Interviewer: What surface does this minibinder cover on its target, a DeoR family transcriptional regulator from a Chloroflexota bacterium?

Designer: Helices and adjoining loops rich in arginine and lysine. All structures and binding effects here come from prediction, not laboratory measurement.

Interviewer: The target sequence is: MNFIHEQFRERTSATDIRRRHLVLDLTSASTPVPIGSVRRISPRMAEAYAGKSDKTIQRDLNELERMDLIERLPKGVQVRRERLRAFLPGRRPA

The three-helix binder starts as: DLEINKALHKKNDEVFDKLMALVKGLPVSPKKRDEMEQMIQRLNAELEDIIANYLKALREGKPVPSVEEVKKEMERKRKEVEKLIREYARQ

Modelled complex:
Amino acid sequence: MNFIHEQFRERTSATDIRRRHLVLDLTSASTPVPIGSVRRISPRMAEAYAGKSDKTIQRDLNELERMDLIERLPKGVQVRRERLRAFLPGRRPA
Amino acid sequence: DLEINKALHKKNDEVFDKLMALVKGLPVSPKKRDEMEQMIQRLNAELEDIIANYLKALREGKPVPSVEEVKKEMERKRKEVEKLIREYARQ
């Protein structure tokens, strides 16, 4: 177990919450969401990104992609729906 | 409050970019590089929490340090993480 891995294992930051909400709200989209539209997919995403640059959105999307929770497509980003169960309260993994 | 919000997040962007550029240039294994990048992601999140707490205290009328003092603390934390990254790179 390396030092860096331990530092992140149990943390629940505002960034972690924002990223969880982003995945949940992206699920409501029936088609891939262009990166330029991410702020507009819900009122809470507009609030979460207020005052933050597009770099923050890109960092969030990069991390979600590294976690294998979203995929990048030519028309935008889309959730990997088989992964959503780990994020939703009260749902069991299949 | 929006202008303060933007200024502090701009500083956080700069901190993140500087550390990521450092790690990209280090001759380390992919595993070590990934671990260093996770340290940087954690610092980014910690600084966002600091900004959020600062803005909350400001809205509540509580005593707060100046924006420049907050930026100095953010820079101090960047230097601390940089030192840890460089030390880990030598292991």
């Amino acid at each position: 177990m390396n030092f860096i891995h331990e530092q992140f294992r149990e943390r629940t930051s505002a960034t972690d919450i924002r990223r969880r909400h982003l995945v949940l709200d992206l699920t409501s989209a029936s088609t891939p969401v262009p990166i330029g539209s991410v702020r507009r997919i819900s009122p809470r995403m507009a609030e979460a990104y207020a005052g933050k640059s597009d770099k923050t959105i890109q960092r969030d999307l990069n991390e979600l992609e590294r976690m294998d929770l979203i995929e990048r497509l030519p028309k935008g980003v889309q959730v990997r729906r088989e992964r959503l169960r780990a994020f939703l309260p009260g749902r069991r993994p299949a | 409050d929006l202008e303060i919000n933007k200024a502090l997040h701009k500083k956080n962007d700069e901190v993140f970019d500087k550390l990521m550029a450092l790690v990209k240039g280090l001759p380390v294994s992919p595993k070590k590089r990934d671990e260093m990048e996770q340290m940087i992601q954690r610092l980014n999140a910690e600084l966002e929490d600091i900004i959020a707490n600062y803005l909350k205290a400001l809205r509540e009328g509580k005593p707060v340090p100046s924006v420049e003092e907050v930026k100095k603390e953010m820079e101090r934390k960047r230097k601390e993480v940089e030192k840890l990254i460089r030390e880990y790179a030598r292991q």

Each trial mutates the baseline, the best binder so far. In p.Lys31Asn/p.Gln38Ile/p.Arg42His, only Arg42 has steady contacts, lying against target Phe8 and the like-charged Arg11. Is the predicted effect on affinity enhancing, neutral or detrimental?

Designer: Detrimental. The variant has no reliable placement, so the cause is unclear.

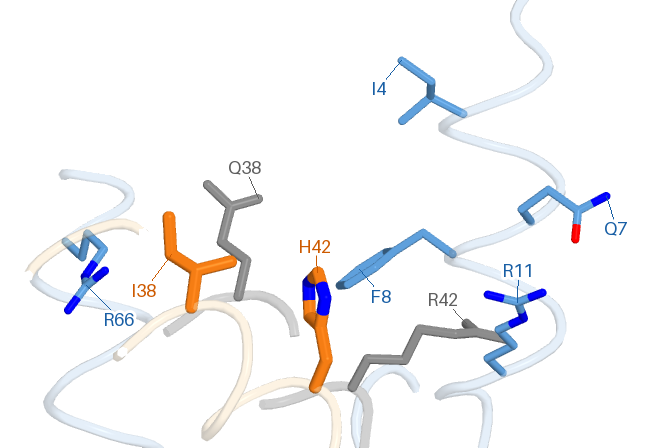
Mutations p.Arg42His/p.Gln38Ile near target Phe8, Arg11 and Arg66, with old side chains gray, new ones orange and target residues blue. Each close-up shows one of several predicted models, with close polar atoms joined by dashes; a bond that most other predictions lack is treated as absent in the text.

Interviewer: Take p.Leu2Tyr/p.Asp34Leu/p.Glu48Trp. Leu2 and Asp34 graze the target, while Glu48 hydrogen-bonds to target Thr15 and forms a salt bridge with Arg18. Where does the prediction land relative to the baseline?

Designer: Far below it, with no dependable pose. Tryptophan cannot replace that charge pairing, which may contribute.

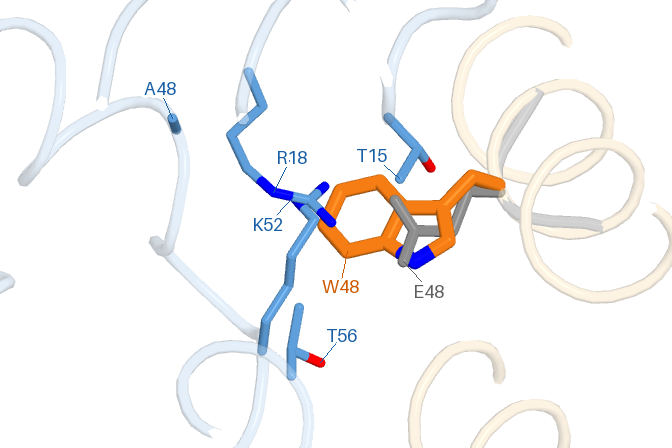
Mutation p.Glu48Trp, overlaid on the baseline pose, near target Thr15 and Arg18.

Interviewer: In p.Lys6Arg/p.His9Asn/p.Phe16Ile, the old residues rest against target Gly51, Lys52 and Arg59, respectively. Is the binder predicted to be stronger, weaker or unchanged?

Designer: Much stronger, and this becomes the baseline. The pose shifts: Arg6 keeps the Gly51 contact, Ile16 only brushes Arg59, and binder Arg42 leaves target Phe8. Asn9 lies against target Lys52 and hydrogen-bonds to it and to the Gly51 backbone. A small amide plausibly suits this loop, though the three mutations share the credit.

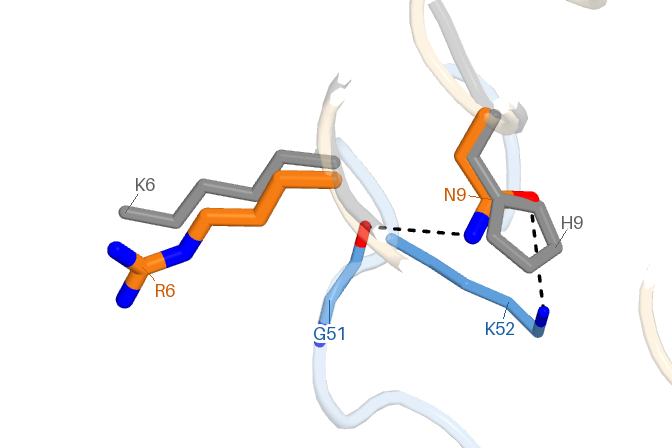
Mutations p.His9Asn/p.Lys6Arg beside target Gly51 and Lys52.

Interviewer: Consider p.Arg6His/p.Asn12Gln/p.Asp13Ala. Arg6 touches target Gly51 and Asn12 skims Arg59. Asp13 hydrogen-bonds to target Ser53, lies against Lys55 and pairs with Arg59. Would the modelled binder lose grip?

Designer: Yes, its grip would loosen greatly, leaving its placement uncertain. Alanine offers neither the charge nor the hydrogen bond of Asp13, a likely cost.

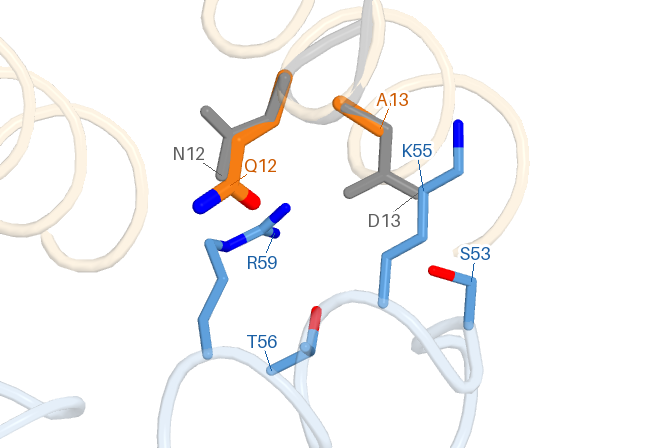
Mutations p.Asp13Ala/p.Asn12Gln, overlaid on the baseline pose, near target Ser53, Lys55 and Arg59.

Interviewer: With p.Leu2Lys/p.Asp17Glu/p.Asn44Leu, Leu2 starts at the edge of target Ala50 and Gly51, Asp17 pairs with Lys55, and Asn44 grazes Arg19 and Arg59. How would you classify the predicted effect?

Designer: Detrimental. Lys2 has no steady contact and Leu44 only glancing ones. Glu17 touches target Lys55, but its salt bridge moves to Arg59. Binder Gln41 gains a hydrogen bond to target Arg19, while Asn9 loses its packing against Lys52. The longer acid may fit less well, even with the same charge.

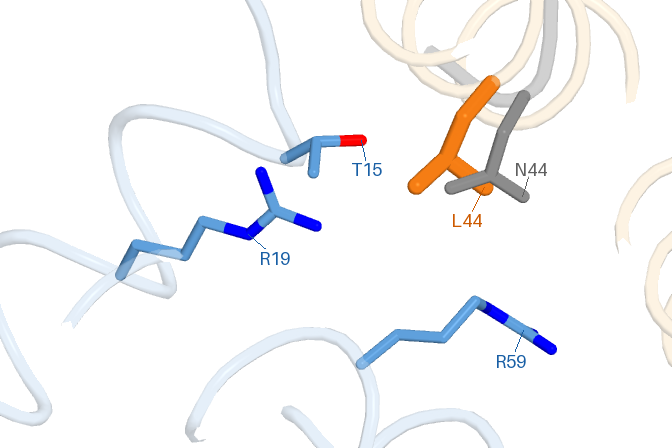
Mutation p.Asn44Leu near target Thr15, Arg19 and Arg59.

Interviewer: In p.Leu2Val/p.Ala45Glu/p.Glu48Tyr, Leu2 is peripheral, Ala45 brushes target Thr15, and Glu48 holds Thr15 and Arg18. Above or below the baseline in the prediction?

Designer: Far below, without a trustworthy pose. An aromatic ring again replaces the acid paired with target Arg18, and a new acid at binder position 45 apparently cannot compensate.

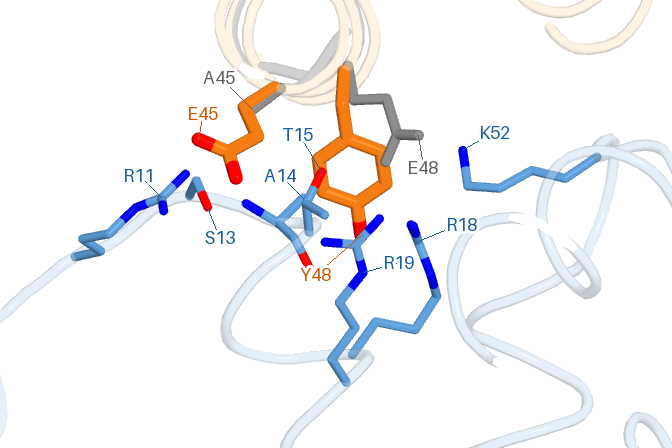
Mutations p.Glu48Tyr/p.Ala45Glu, overlaid on the baseline pose, near target Thr15, Arg18 and Arg19.

Interviewer: For p.Leu2Glu/p.Arg6Lys/p.Ala52Ile, Leu2 skims the target's Ala50 and Gly51, Arg6 rests on Gly51, and binder Ala52 grazes target Ala14. Is the expected binding stronger, weaker or the same?

Designer: Weaker. Lys6 and Ile52 keep similar contacts, but Glu2 has no steady partner. Binder Gln41 gains its bond to target Arg19, while Asn9 loses its hydrogen bond to target Lys52, perhaps loosening the hold on that loop.

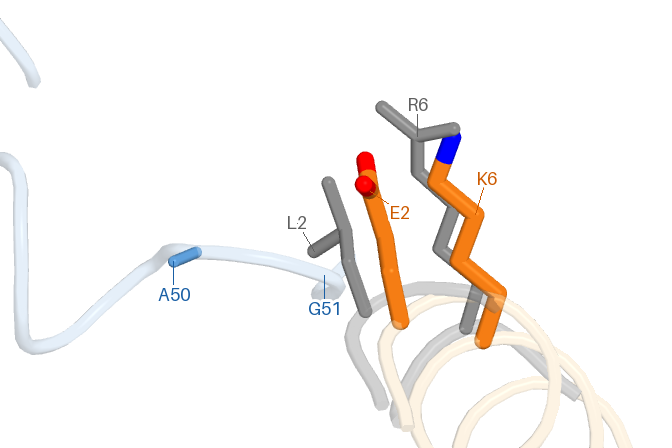
Mutations p.Arg6Lys/p.Leu2Glu near target Ala50 and Gly51.

Interviewer: Now p.Asn5Ala/p.Asp13Asn/p.Ala45Tyr. Asn5 hydrogen-bonds to the target's Ala50 backbone, Asp13 engages Ser53, Lys55 and Arg59, and Ala45 brushes Thr15. Would the predicted grip loosen?

Designer: Yes, sharply, and no clear pose emerges. Asn13 keeps aspartate's shape without its charge, but the missing Asn5 amide or the bulky Tyr45 could matter just as much.

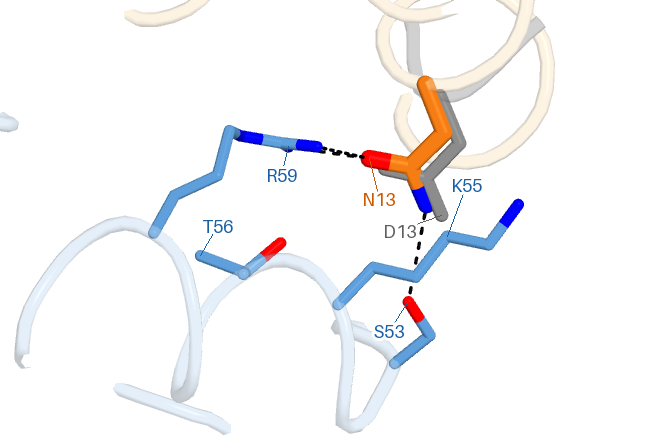
Mutation p.Asp13Asn near target Ser53, Lys55 and Arg59.

Interviewer: In p.Arg6Lys/p.Ile16Gln/p.Asn44Asp, Arg6 touches target Gly51, Ile16 skims Arg59, and Asn44 skims Arg19 and Arg59. Is the computed effect enhancing, neutral or detrimental?

Designer: Neutral, so the baseline stays. Lys6 retains target Gly51, Gln16 settles against Arg59, and Asp44 forms salt bridges with both arginines. Binder Glu48 gains a bridge to target Lys52 but loses its hydrogen bond to Thr15. Exposed salt bridges compete with water, which may be why the additions bring no net gain.

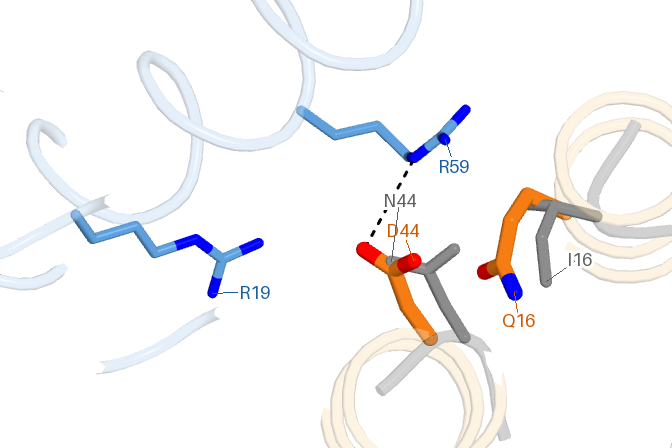
Mutations p.Asn44Asp/p.Ile16Gln near target Arg19 and Arg59.

Interviewer: What about p.Asp13Val/p.Asp17Pro/p.Asn44Gln? The two aspartates pair with target Arg59 and Lys55, and Asn44 makes only light contact. Where does the prediction land?

Designer: Far below the baseline, with no reliable placement. Both acids are gone, and proline probably disrupts the binder's first helix.

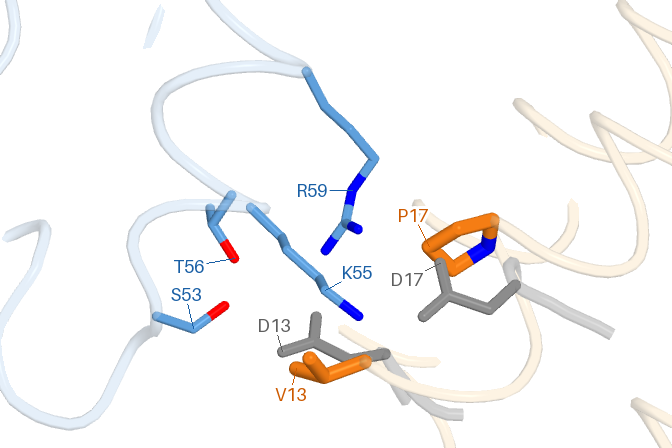
Mutations p.Asp13Val/p.Asp17Pro, overlaid on the baseline pose, near target Ser53, Lys55 and Arg59.

Interviewer: In p.Arg6Lys/p.Asn9Thr/p.Asp17Arg, Arg6 and Asn9 meet the target's loop at Gly51 and Lys52, and Asp17 pairs with Lys55. Predicted stronger, weaker or unchanged?

Designer: Much weaker, and the pose is uncertain. Arg17 would bring positive charge toward target Lys55, and threonine may be too short for Asn9's bonds. Lys6 is less suspect, having appeared in the neutral trial.

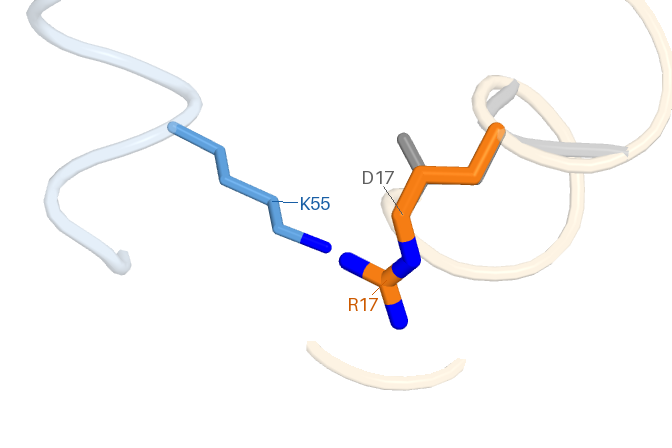
Mutation p.Asp17Arg, overlaid on the baseline pose, near target Lys55.

Interviewer: Take p.Asn5Leu/p.Arg6Asn/p.Asn9Gln. Those three binder residues line the target loop from Ala50 to Lys52, with both asparagines bonding to its backbone. Would the modelled grip loosen?

Designer: Yes, greatly, with no convincing pose. Leucine's side chain cannot hydrogen-bond, and glutamine carries its amide one carbon farther out, so the fit to the loop probably suffers.

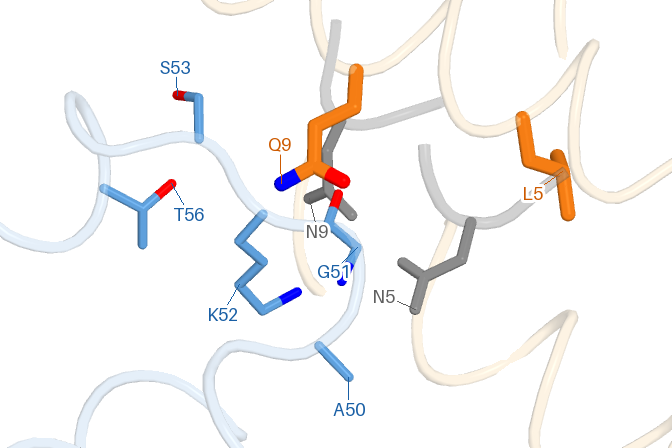
Mutations p.Asn9Gln/p.Asn5Leu, overlaid on the baseline pose, beside target Ala50, Gly51 and Lys52.

Interviewer: In p.Leu2Gly/p.Asn12Ser/p.Ala45Asn, the old residues only graze the target, at Ala50 and Gly51, Arg59, and Thr15, respectively. How do you classify the predicted effect?

Designer: Strongly detrimental. Gly2 and Ser12 lack steady contacts, Asn45 meets target Ser13, and binder Asp17 gains a bridge to target Arg59. These contacts don't explain so large a drop.

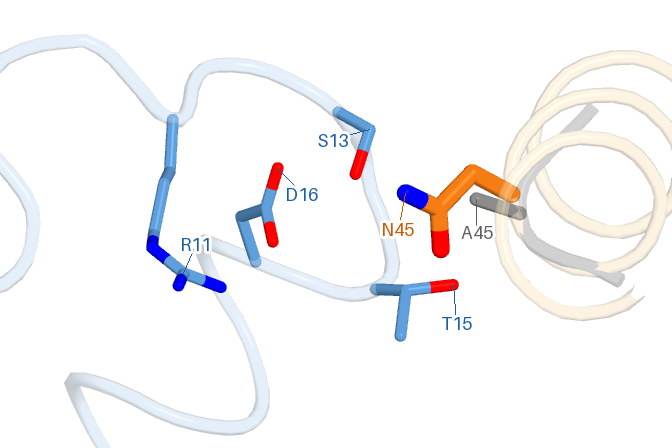
Mutation p.Ala45Asn near target Arg11, Ser13 and Thr15.

Interviewer: Consider p.Leu2Arg/p.Asp17Asn/p.Asp49Glu. Leu2 is peripheral, Asp17 pairs with target Lys55, and Asp49 rests on target Ser13 and hydrogen-bonds to the Ala14 backbone. Where does it fall in the prediction?

Designer: Far below the baseline, with no dependable placement. Asn17 gives up the charge pairing, and Glu49 may overreach a backbone contact that fits aspartate.

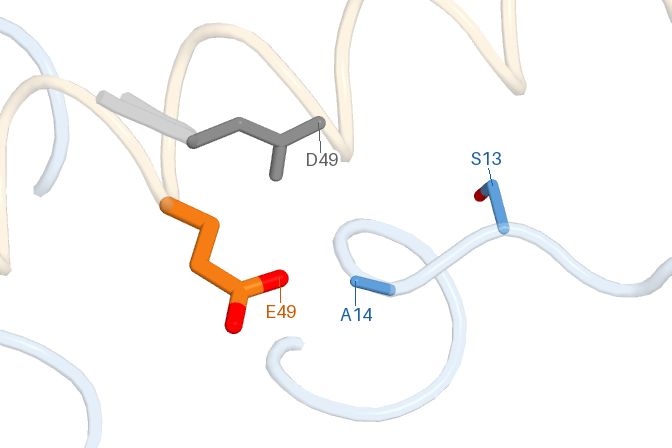
Mutation p.Asp49Glu beside target Ser13 and Ala14.

Interviewer: With p.Asp13Gln/p.Ile16Gln/p.Asn44Glu, all three old residues touch target Arg59, Asp13 through a salt bridge and the others lightly. Is the expected binder stronger, weaker or no different?

Designer: Much weaker, with its pose unresolved. Gln16 was present in the neutral trial, so suspicion falls on losing Asp13 or adding the long acid at binder position 44.

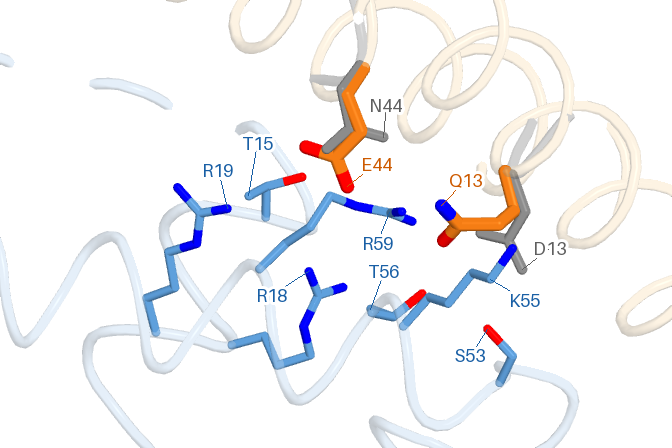
Mutations p.Asp13Gln/p.Asn44Glu, overlaid on the baseline pose, near target Arg19, Ser53, Lys55 and Arg59.

Interviewer: In p.Leu2Phe/p.Asn44His/p.Asp49Tyr, Leu2 and Asn44 make glancing contacts, while Asp49 holds target Ser13 and Ala14. Would the computed grip loosen?

Designer: Yes, greatly. Phe2 lies against target Gly51 and His44 against Arg59, and binder residues 16, 17 and 45 gain contacts. But Tyr49 has no steady partner, Arg6 leaves target Gly51, and Asn9 loses its hydrogen bond to Lys52. The additions seem a poor trade for those specific bonds.

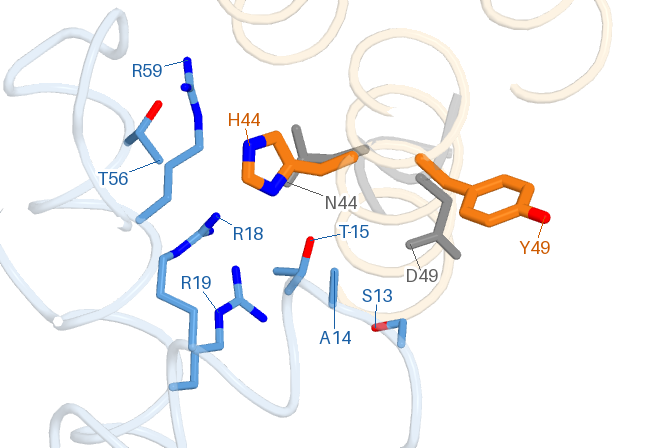
Mutations p.Asn44His/p.Asp49Tyr near target Ser13, Ala14, Arg19 and Arg59.

Interviewer: For p.Gln41Asp/p.Tyr54His/p.Lys71Glu, Gln41 brushes target Arg19, and the other two have no steady target contact. Enhancing, neutral or detrimental, as predicted?

Designer: Strongly enhancing, and this becomes the baseline. Asp41 forms a salt bridge with target Arg19, despite the like-charged Glu63 nearby. His54 and Glu71 stay clear of the target. The bridge is the likeliest explanation, though no variant isolates it, and Glu71 also makes the binder more negative toward a positive surface.

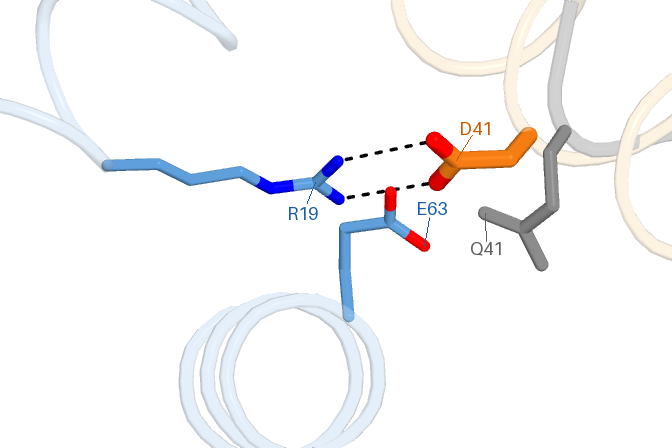
Mutation p.Gln41Asp near target Arg19 and Glu63.

Interviewer: In p.Asn5Tyr/p.Arg6Asp/p.Ala45Gly, Asn5 bonds to the target's Ala50 backbone, Arg6 rests on Gly51, and Ala45 grazes Ser13 and Thr15. Where does the prediction land against the baseline?

Designer: Below it. Tyr5 keeps the backbone bond and touches target Gly51, and Gly45 still skims Thr15. Asp6 has no steady contact, though, and Asn9 loses its packing against target Lys52. Aspartate may be too short here, and glycine may weaken the binder's second helix.

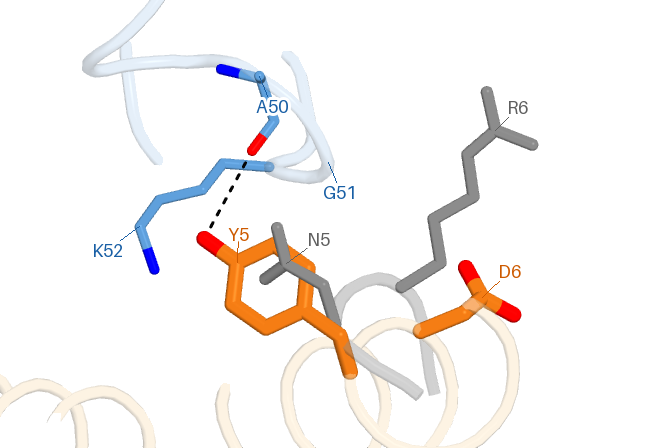
Mutations p.Asn5Tyr/p.Arg6Asp beside target Ala50, Gly51 and Lys52.

Interviewer: Which design comes out best overall?

Designer: The one carrying p.Lys6Arg/p.His9Asn/p.Phe16Ile and p.Gln41Asp/p.Tyr54His/p.Lys71Glu. It has a confidently modelled interface and is predicted to bind far better than the start.

Its sequence is: DLEINRALNKKNDEVIDKLMALVKGLPVSPKKRDEMEQMIDRLNAELEDIIANHLKALREGKPVPSVEEVEKEMERKRKEVEKLIREYARQ

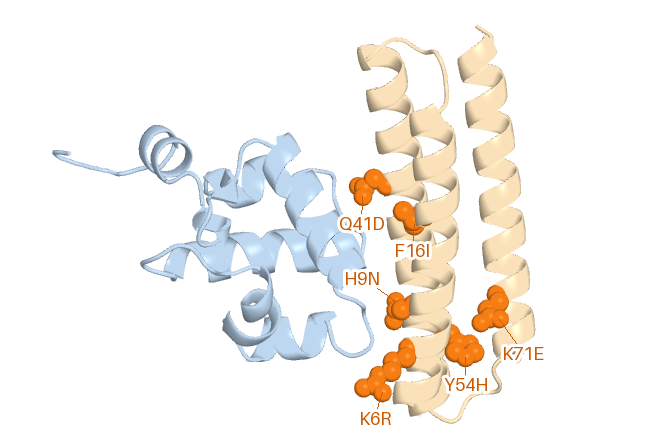
The final complex, with the target pale blue, the binder pale orange and side chains that differ from the start as orange spheres.

Interviewer: What does this target want from a binder?

Designer: The predictions favor well-placed acids facing its positive side chains: binder Asp13 for target Arg59, Asp17 for Lys55, Asp41 for Arg19 and Glu48 for Arg18. They also favor short polar groups against exposed backbone, with binder Asn5 at target Ala50, Asn9 at Gly51 and Asp49 at Ala14. A long side chain such as arginine at binder position 6 covers target Gly51, and binder Gln38 rests against target Arg66.

They disfavor removing or reversing those charges, lengthening the side chains at binder positions 9, 17 and 49, and putting aromatic rings at 48 or 49. Extra salt bridges alone don't guarantee a predicted gain. Since the mutations come in groups, each preference for a single position remains an inference.